A phenylalanine set in a loop, next to a methionine and near a pair of helical glycines, marked the binding site on the acyl-CoA thioesterase YciA. A 63-residue minibinder was modelled against this surface and altered by a script, each mutant being compared with the template, the best design up to that point. All structures and effects on binding described here came from a prediction model, not from experiments.

Target sequence: MTLLDTDLDDVPAPQGQLSLKLLASRQDTNVYGDISGGWLVNQMDQAAELAAGREAGGRTATVAIEAMDFLSPVRVGSVVSVYTQLKEVGHSSMTIDVEVWVRAPHERHSDERQKVTEARFVMVALDDNGRIRAVHG

Starting binder: DKNTLVQAEIVPLSGGGYLALFLFSDKNDPNSRSKVDKVMIVIKKDLKDAEELVKKVVEEVKQ

In silico complex, binder last:
């Protein structure tokens, strides 16, 4: 059975390219013992910066984060995978969709993954003086 | 109708600037601490402005 011609067409899958994969540790928790939203956003921002920096060939800055949803809590010990997809390149800006997916550390099946956070990042290209520049120029 | 503020954080952003992140749960949800209903984000250039905003929002929701 191939994944292309079965009922697996309905299995949710990450969009974009894997940018970061890491283990969520106890030191990144909120007061309730769940992984903090801030830690997740920091990972998403780093992933967006990597993707934008590759496209722009240089420094970038985050100027907006839109449509942010926290869909499920993230437990300590989860394997966290951050995916990015470049959606649009403007004159100086890049729109990057970012998805955070998790699985348990002992889970063997990729279809046990779930999306826990998503957002749209707007990045701008910077020159060496920190001023906005054209993405490809 | 009203949501409970369950988390407020400041997140430094790539290239500078700071995200003030506020997570809210539904006050009527029995699992309110584990489910985020609304997200409010505000980007400030300076850390002090982000800190001031977090302070103001936290104080407002206590009243």
């Amino acid at each position: 059975m191939t994944l292309l011609d079965t009922d697996l067409d309905d299995v949710p899958a990450p969009q974009g390219q894997l940018s970061l994969k890491l283990l969520a540790s106890r030191q990144d928790t909120n007061v309730y013992g769940d992984i903090s939203g801030g830690w997740l956003v920091n990972q998403m921002d780093q992933a967006a910066e990597l993707a934008a920096g590759r496209e722009a060939g240089g420094r970038t800055a985050t100027v907006a984060i839109e449509a942010m949803d926290f869909l499920s809590p993230v437990r300590v010990g989860s394997v966290v995978s951050v995916y990015t997809q470049l959606k649009e390149v403007g004159h100086s800006s890049m729109t990057i969709d970012v998805e955070v997916w998790v699985r348990a550390p002992h889970e063997r099946h990729s279809d046990e993954r779930q999306k826990v956070t998503e957002a749209r990042f707007v990045m701008v290209a910077l020159d060496d003086n920190g001023r906005i520049r054209a993405v490809h120029g | 109708d009203k949501n409970t503020l369950v988390q407020a954080e400041i997140v430094p952003l790539s290239g500078g600037g700071y995200l003030a992140l506020f997570l809210f749960s539904d006050k009527n949800d029995p699992n309110s601490r584990s489910k985020v209903d609304k997200v409010m984000i505000v980007i400030k250039k300076d850390l002090k402005d982000a800190e001031e905003l977090v302070k103001k929002v936290v104080e407002e929701v206590k009243q």

The binder presented a three-stranded sheet. On its first strand, Gln7 and Glu9 hydrogen-bonded to the target's backbone at Gly37 and Gly38, and Ser14, in the following loop, bonded to the target's Asp45 and Thr62. Aliphatic side chains from the second and third strands covered the target's Ala64, Ile65, Met68 and Phe70.

The L21D mutant, set against the template, was predicted to be a far weaker binder. Leu21, on the second strand, had rested against the target's Gly37 and Phe70, and with aspartate no reliable complex emerged. Burying a carboxylate beside an aromatic ring probably cost hydration that nothing repaid.

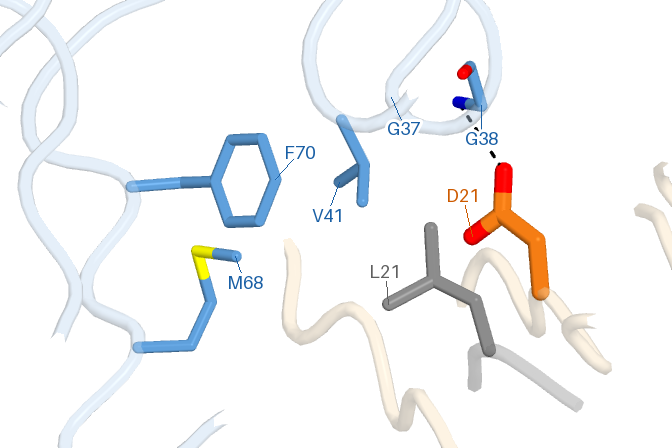
L21D near the target's Gly37 and Phe70, with the old side chain gray, the new one orange and target residues blue. The close-ups each come from a single predicted structure, whose polar contacts are dashed; the text counts only contacts that most of the models share.

L13Y/S14Y/L23A looked like a worse binder than the template in the model. Tyr13 exchanged the target's Thr62 for Asp45, Tyr14 left serine's partners for the target's Asn42, Gln43 and Gln46, and Ala23 fell short of its Phe70. The binder shifted and lost touch with the target's Ala64 and Ile65, perhaps to make room for the rings.

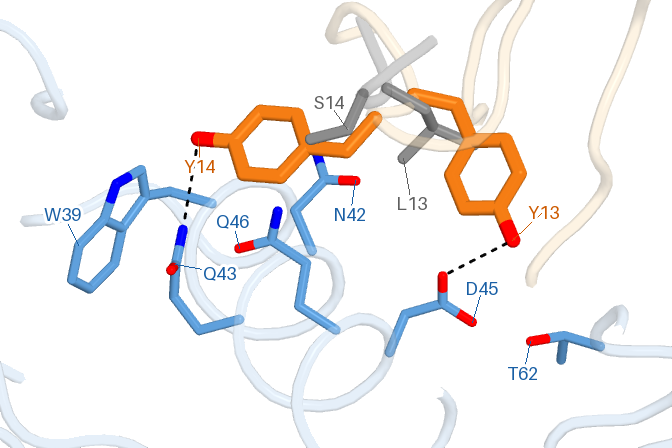
L13Y and S14Y near the target's Asn42, Asp45 and Gln46, with the old binder laid onto the new pose.

In predicted binding, E9D made the binder superior to the template, and it was carried forward. Glutamate had bonded to the backbone of the target's Gly37 and Gly38; aspartate bonded to Gly38 alone but nestled against it, while the binder's Val11 reached the target's Val41. The shorter, less flexible side chain may have allowed a closer approach to the helix.

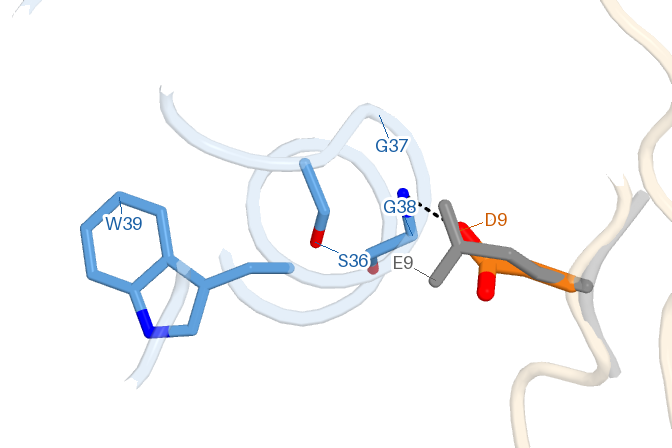
E9D beside the target's Gly37 and Gly38.

L19F/R33Q/I43V was computed to bind far more weakly than the template, and its placement was uncertain. Leu19 and Ile43 had met the target's Ile65 and Ala64, respectively, while Arg33 had leaned on its Tyr32 and formed a salt bridge with its Asp34. Altered bulk in the sheet or the missing charge could each have been responsible.

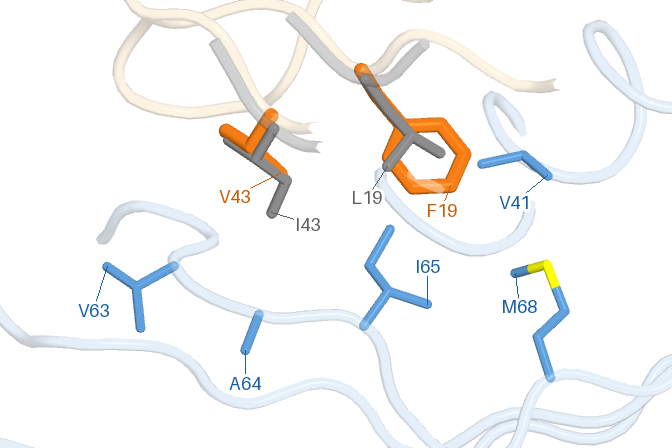
L19F and I43V near the target's Ala64 and Ile65.

D9G/V39W looked much worse than the template in the prediction. Gly9 gave up aspartate's hold on the target's Gly38. On the third strand, Trp39 kept valine's contacts with the target's Met68 and Phe70, added Asp69 and bonded to the Met68 backbone. Either these gains failed to offset the loss, or the large ring was itself a burden.

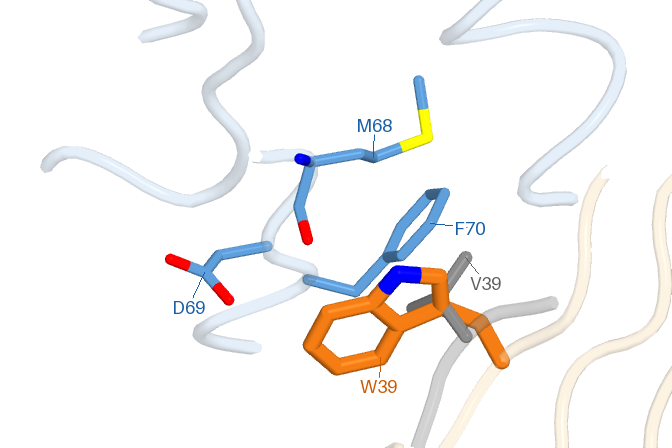
V39W against the target's Met68, Asp69 and Phe70.

P12V/L23A presumably made the binder far inferior to the template, and the model could not settle on a complex. Pro12 had only grazed the target's Asn42 and Asp45, whereas Leu23 had lain against its Phe70. Less cover for that ring was a plausible cause, though proline may also have shaped the first strand.

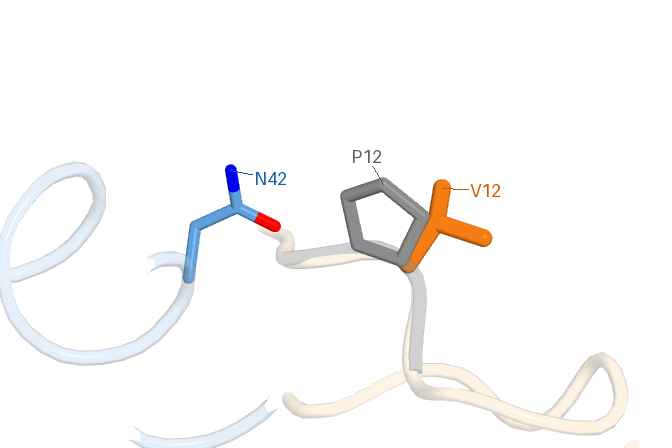
P12V near the target's Asn42.

P12E/R33K was a weaker binder than the template by prediction. Glu12 merely brushed the target's Asn42, and Lys33, despite its positive charge, retained neither of arginine's contacts with the target's Tyr32 and Asp34. Arginine's flat guanidinium may have suited this aromatic and acidic pair, although the proline swap could not be excluded as the cause.

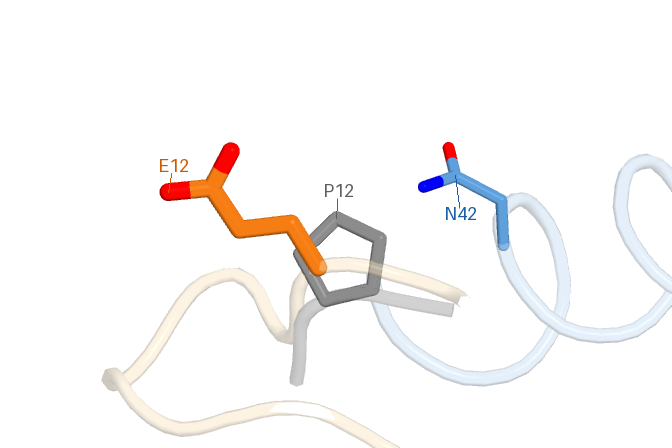
P12E near the target's Asn42.

D9E/P12V/I41V looked like a much poorer binder in the model. Glu9 still bonded to the target's Gly38 but no longer lay snugly against it, and the binder's Gln7 and Val11 lost the target's Gly37 and Val41, respectively. The two new valines largely kept their predecessors' contacts. The loosened first strand agreed with a preference for aspartate, without isolating it.

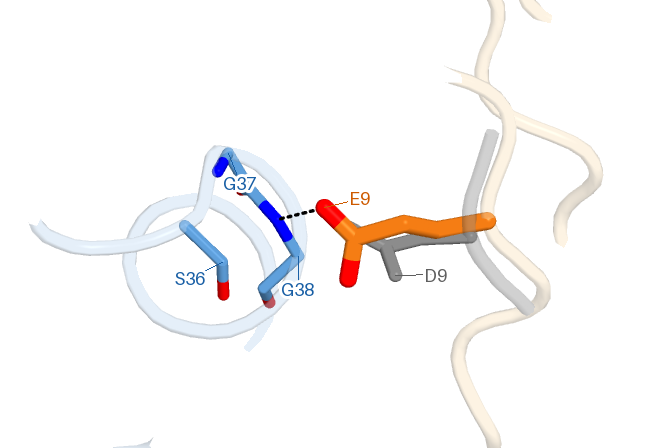
D9E beside the target's Ser36, Gly37 and Gly38.

G15H was predicted to leave the binder far inferior to the template. Glycine had skimmed the target's Thr60 and Ala61; histidine pressed against Ala61, and the backbone bond between the binder's Ser14 and the target's Thr62 disappeared. The loop probably needed glycine's small size or its freedom to turn.

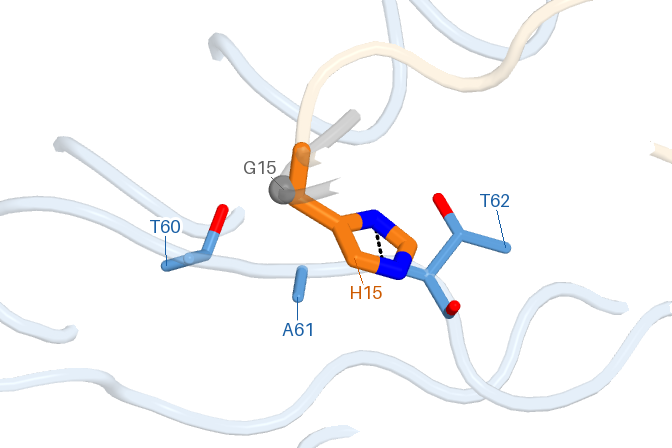
G15H near the target's Thr60, Ala61 and Thr62.

L19I/S34H, set against the template, was expected to bind more weakly. Ile19 still met the target's Ile65, but His34 only grazed its Pro73, where serine had fitted closely. The binder's Gln7 and Ser14 also lost their bonds to the target's backbone, suggesting a change in seating that could not be assigned to either swap.

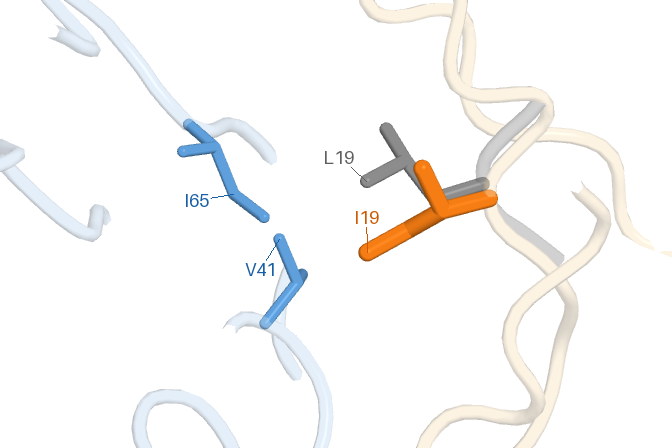
L19I near the target's Val41 and Ile65.

V11A/S14D looked far worse in the prediction, which gave no dependable arrangement. Val11 had covered the target's Gly38, Val41 and Asn42, and Ser14 had sat by its Asp45 and Glu49. Alanine would have filled less space, and aspartate would have brought a negative charge between two others.

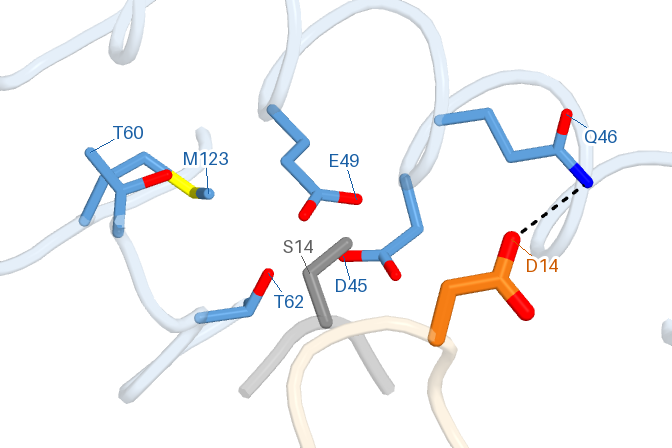
S14D near the target's Asp45, Glu49 and Thr62.

Q7E/S32P presumably made the binder superior to the template, and this mutant took its place. Glu7 kept glutamine's contacts with the target's Ser36 and Gly37 and added a hydrogen bond to its Asn30. Pro32 lay against the target's Tyr32, where serine had found no lasting partner. Carboxylates accept hydrogen bonds well and proline stacks readily on aromatic rings, so either swap might have helped.

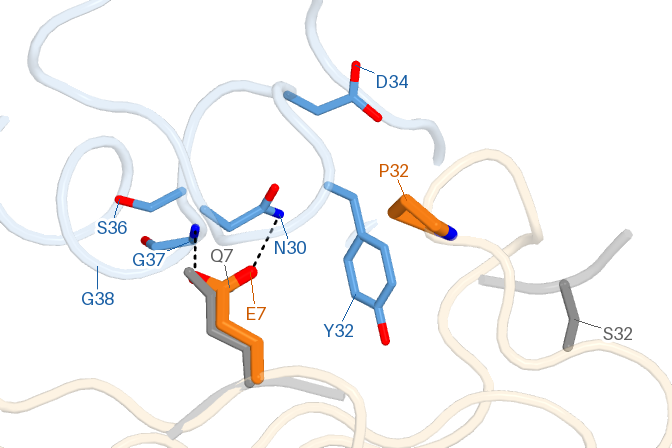
Q7E and S32P near the target's Asn30, Tyr32 and Gly37.

V11S/K35R/I41V was computed to be a far weaker binder than the template. Ser11 traded valine's nonpolar fit for a bond to the target's Gly38, and Arg35 made no lasting contact. Shortened to valine, the binder's residue 41 scarcely reached the target's Ile65 and Met68. Thinner hydrophobic packing on two strands was the likeliest explanation.

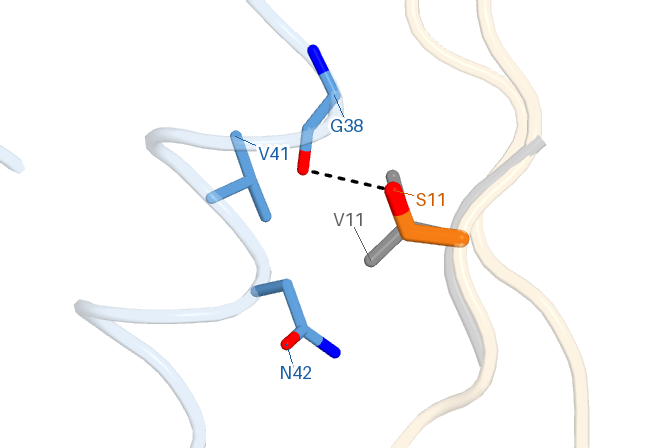
V11S near the target's Gly38, Val41 and Asn42.

K35S looked neither better nor worse in the model, and the template was retained. Lysine had only brushed the target's Leu71, and serine had no regular partner, so this loop position apparently contributed little.

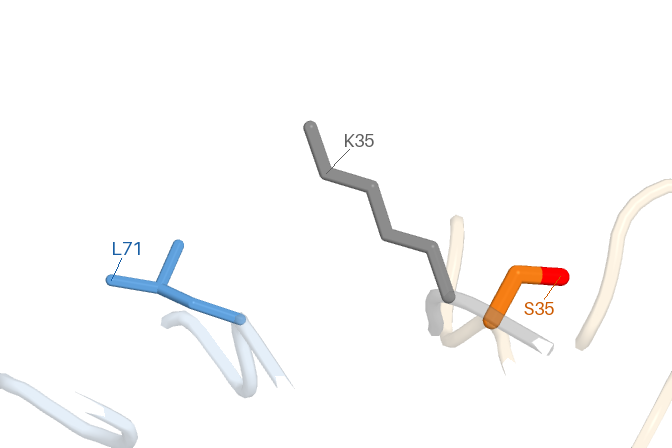
K35S near the target's Leu71.

E7Q/D9E/V11I was predicted to make the binder far inferior, with no trustworthy complex. It undid both earlier swaps facing the target's Gly37 and Gly38 and enlarged the valine beside them. This closely fitted stretch may have had little room for longer side chains, but the effects could not be separated.

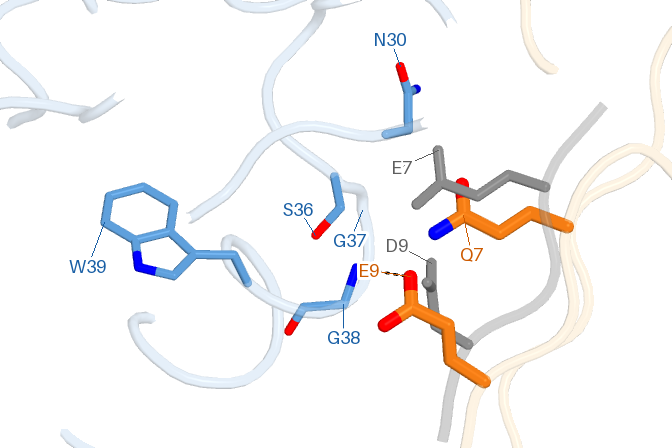
E7Q and D9E near the target's Asn30, Gly37 and Gly38.

L23Y, set against the template, was a far weaker binder by prediction. Tyrosine kept leucine's contact with the target's Phe70 and gained a bond to its Gly37 backbone, but the binder's Leu21 and Ile41 lost the target's Phe70 and Met68, respectively. The ring seemed to crowd out its neighbours; with the alanine mutants, this suggested a space of about leucine's size.

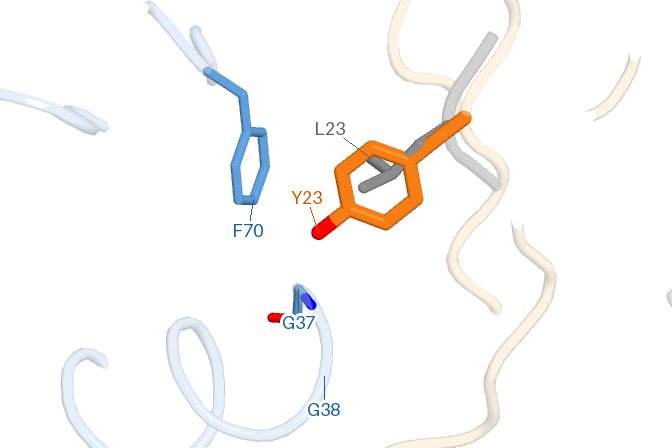
L23Y near the target's Gly37 and Phe70.

T4I/S14A/V61A looked like a better binder in the model and became the template. Binder positions 4 and 61 had no steady target contact before or after. Ala14 kept the backbone bond to the target's Asp45 and the contact with Glu49, but shed serine's hydroxyl bonds and the backbone link to Thr62. Meanwhile the binder's Leu19 and Leu21 reached the target's Val41. Closer nonpolar packing may have outweighed the losses, though no single swap could be credited.

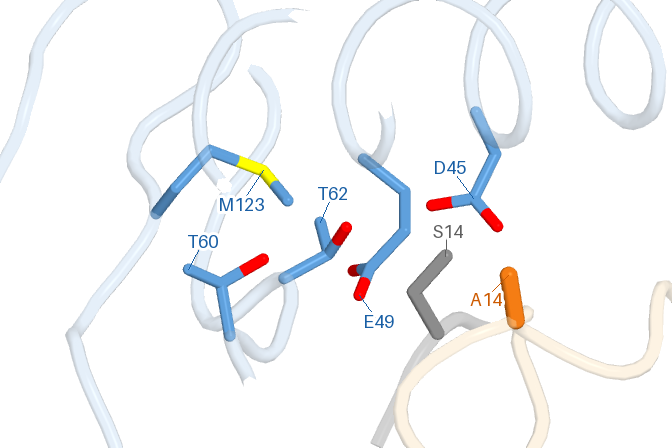
S14A near the target's Asp45, Glu49 and Thr62.

L21Y/I41Y presumably made the binder inferior to the template. Tyr21 bonded to the target's Gly38 backbone but abandoned its Val41 and Phe70, and the binder's Asp9 lost Gly38. Tyr41 kept isoleucine's contacts and added bonds to the backbone of the target's Ala67 and Met68. The new hydrogen bonds apparently did not repay the displaced contacts.

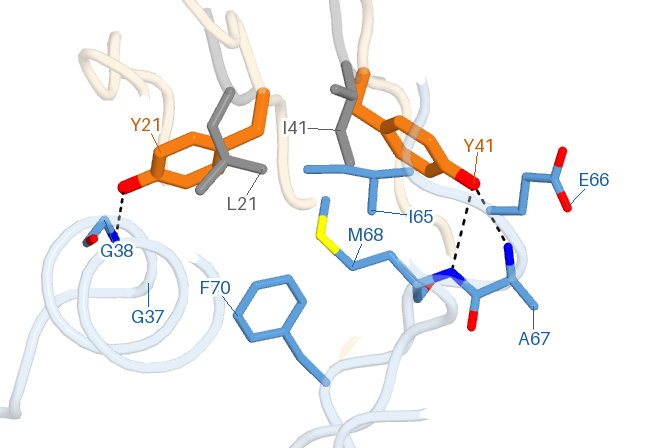
L21Y and I41Y near the target's Gly38, Met68 and Phe70.

The best design overall was therefore T4I/Q7E/E9D/S14A/S32P/V61A, which had a confidently modelled interface and was predicted to bind far better than the starting design.

Final binder: DKNILVEADIVPLAGGGYLALFLFSDKNDPNPRSKVDKVMIVIKKDLKDAEELVKKVVEEAKQ

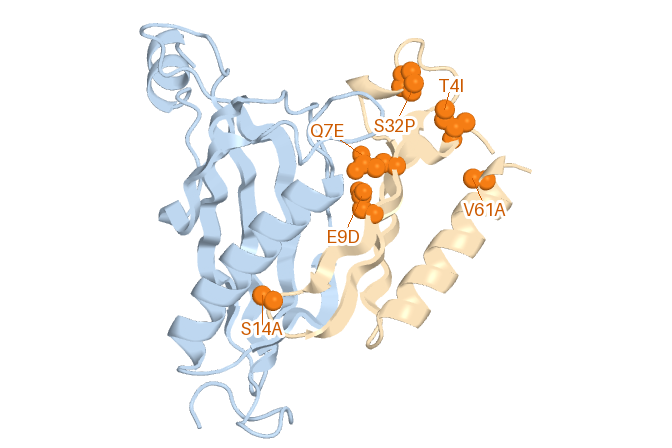
The final complex, with the target pale blue, the binder pale orange and side chains that differ from the start as orange spheres.

Against this target, the predictions favored a sheet of medium-sized aliphatic side chains with an acidic edge. The binder's Leu19, Leu21, Leu23, Val36, Val39, Ile41 and Ile43 covered the target's Val41 and its stretch from Thr62 to Phe70, while binder Val11 fitted against the helix. At the target's Gly37 and Gly38, the favored hydrogen-bond partners were glutamate at binder position 7 and, more clearly, the short aspartate at 9. The binder's loop by the target's Asp45 and Glu49 fared best with small, uncharged residues, alanine at 14 and glycine at 15. Proline at binder position 12 and arginine at 33, the latter facing the target's Tyr32, appeared worth keeping, though neither was tested alone.

The predictions disfavored a charge at binder position 21 and bulk at 15 or 23. Mutants that shrank the aliphatic side chains, put aromatic rings in their place or brought a carboxylate to position 14 also fared worse, and extra hydrogen bonds did not rescue those that disturbed the nonpolar fit.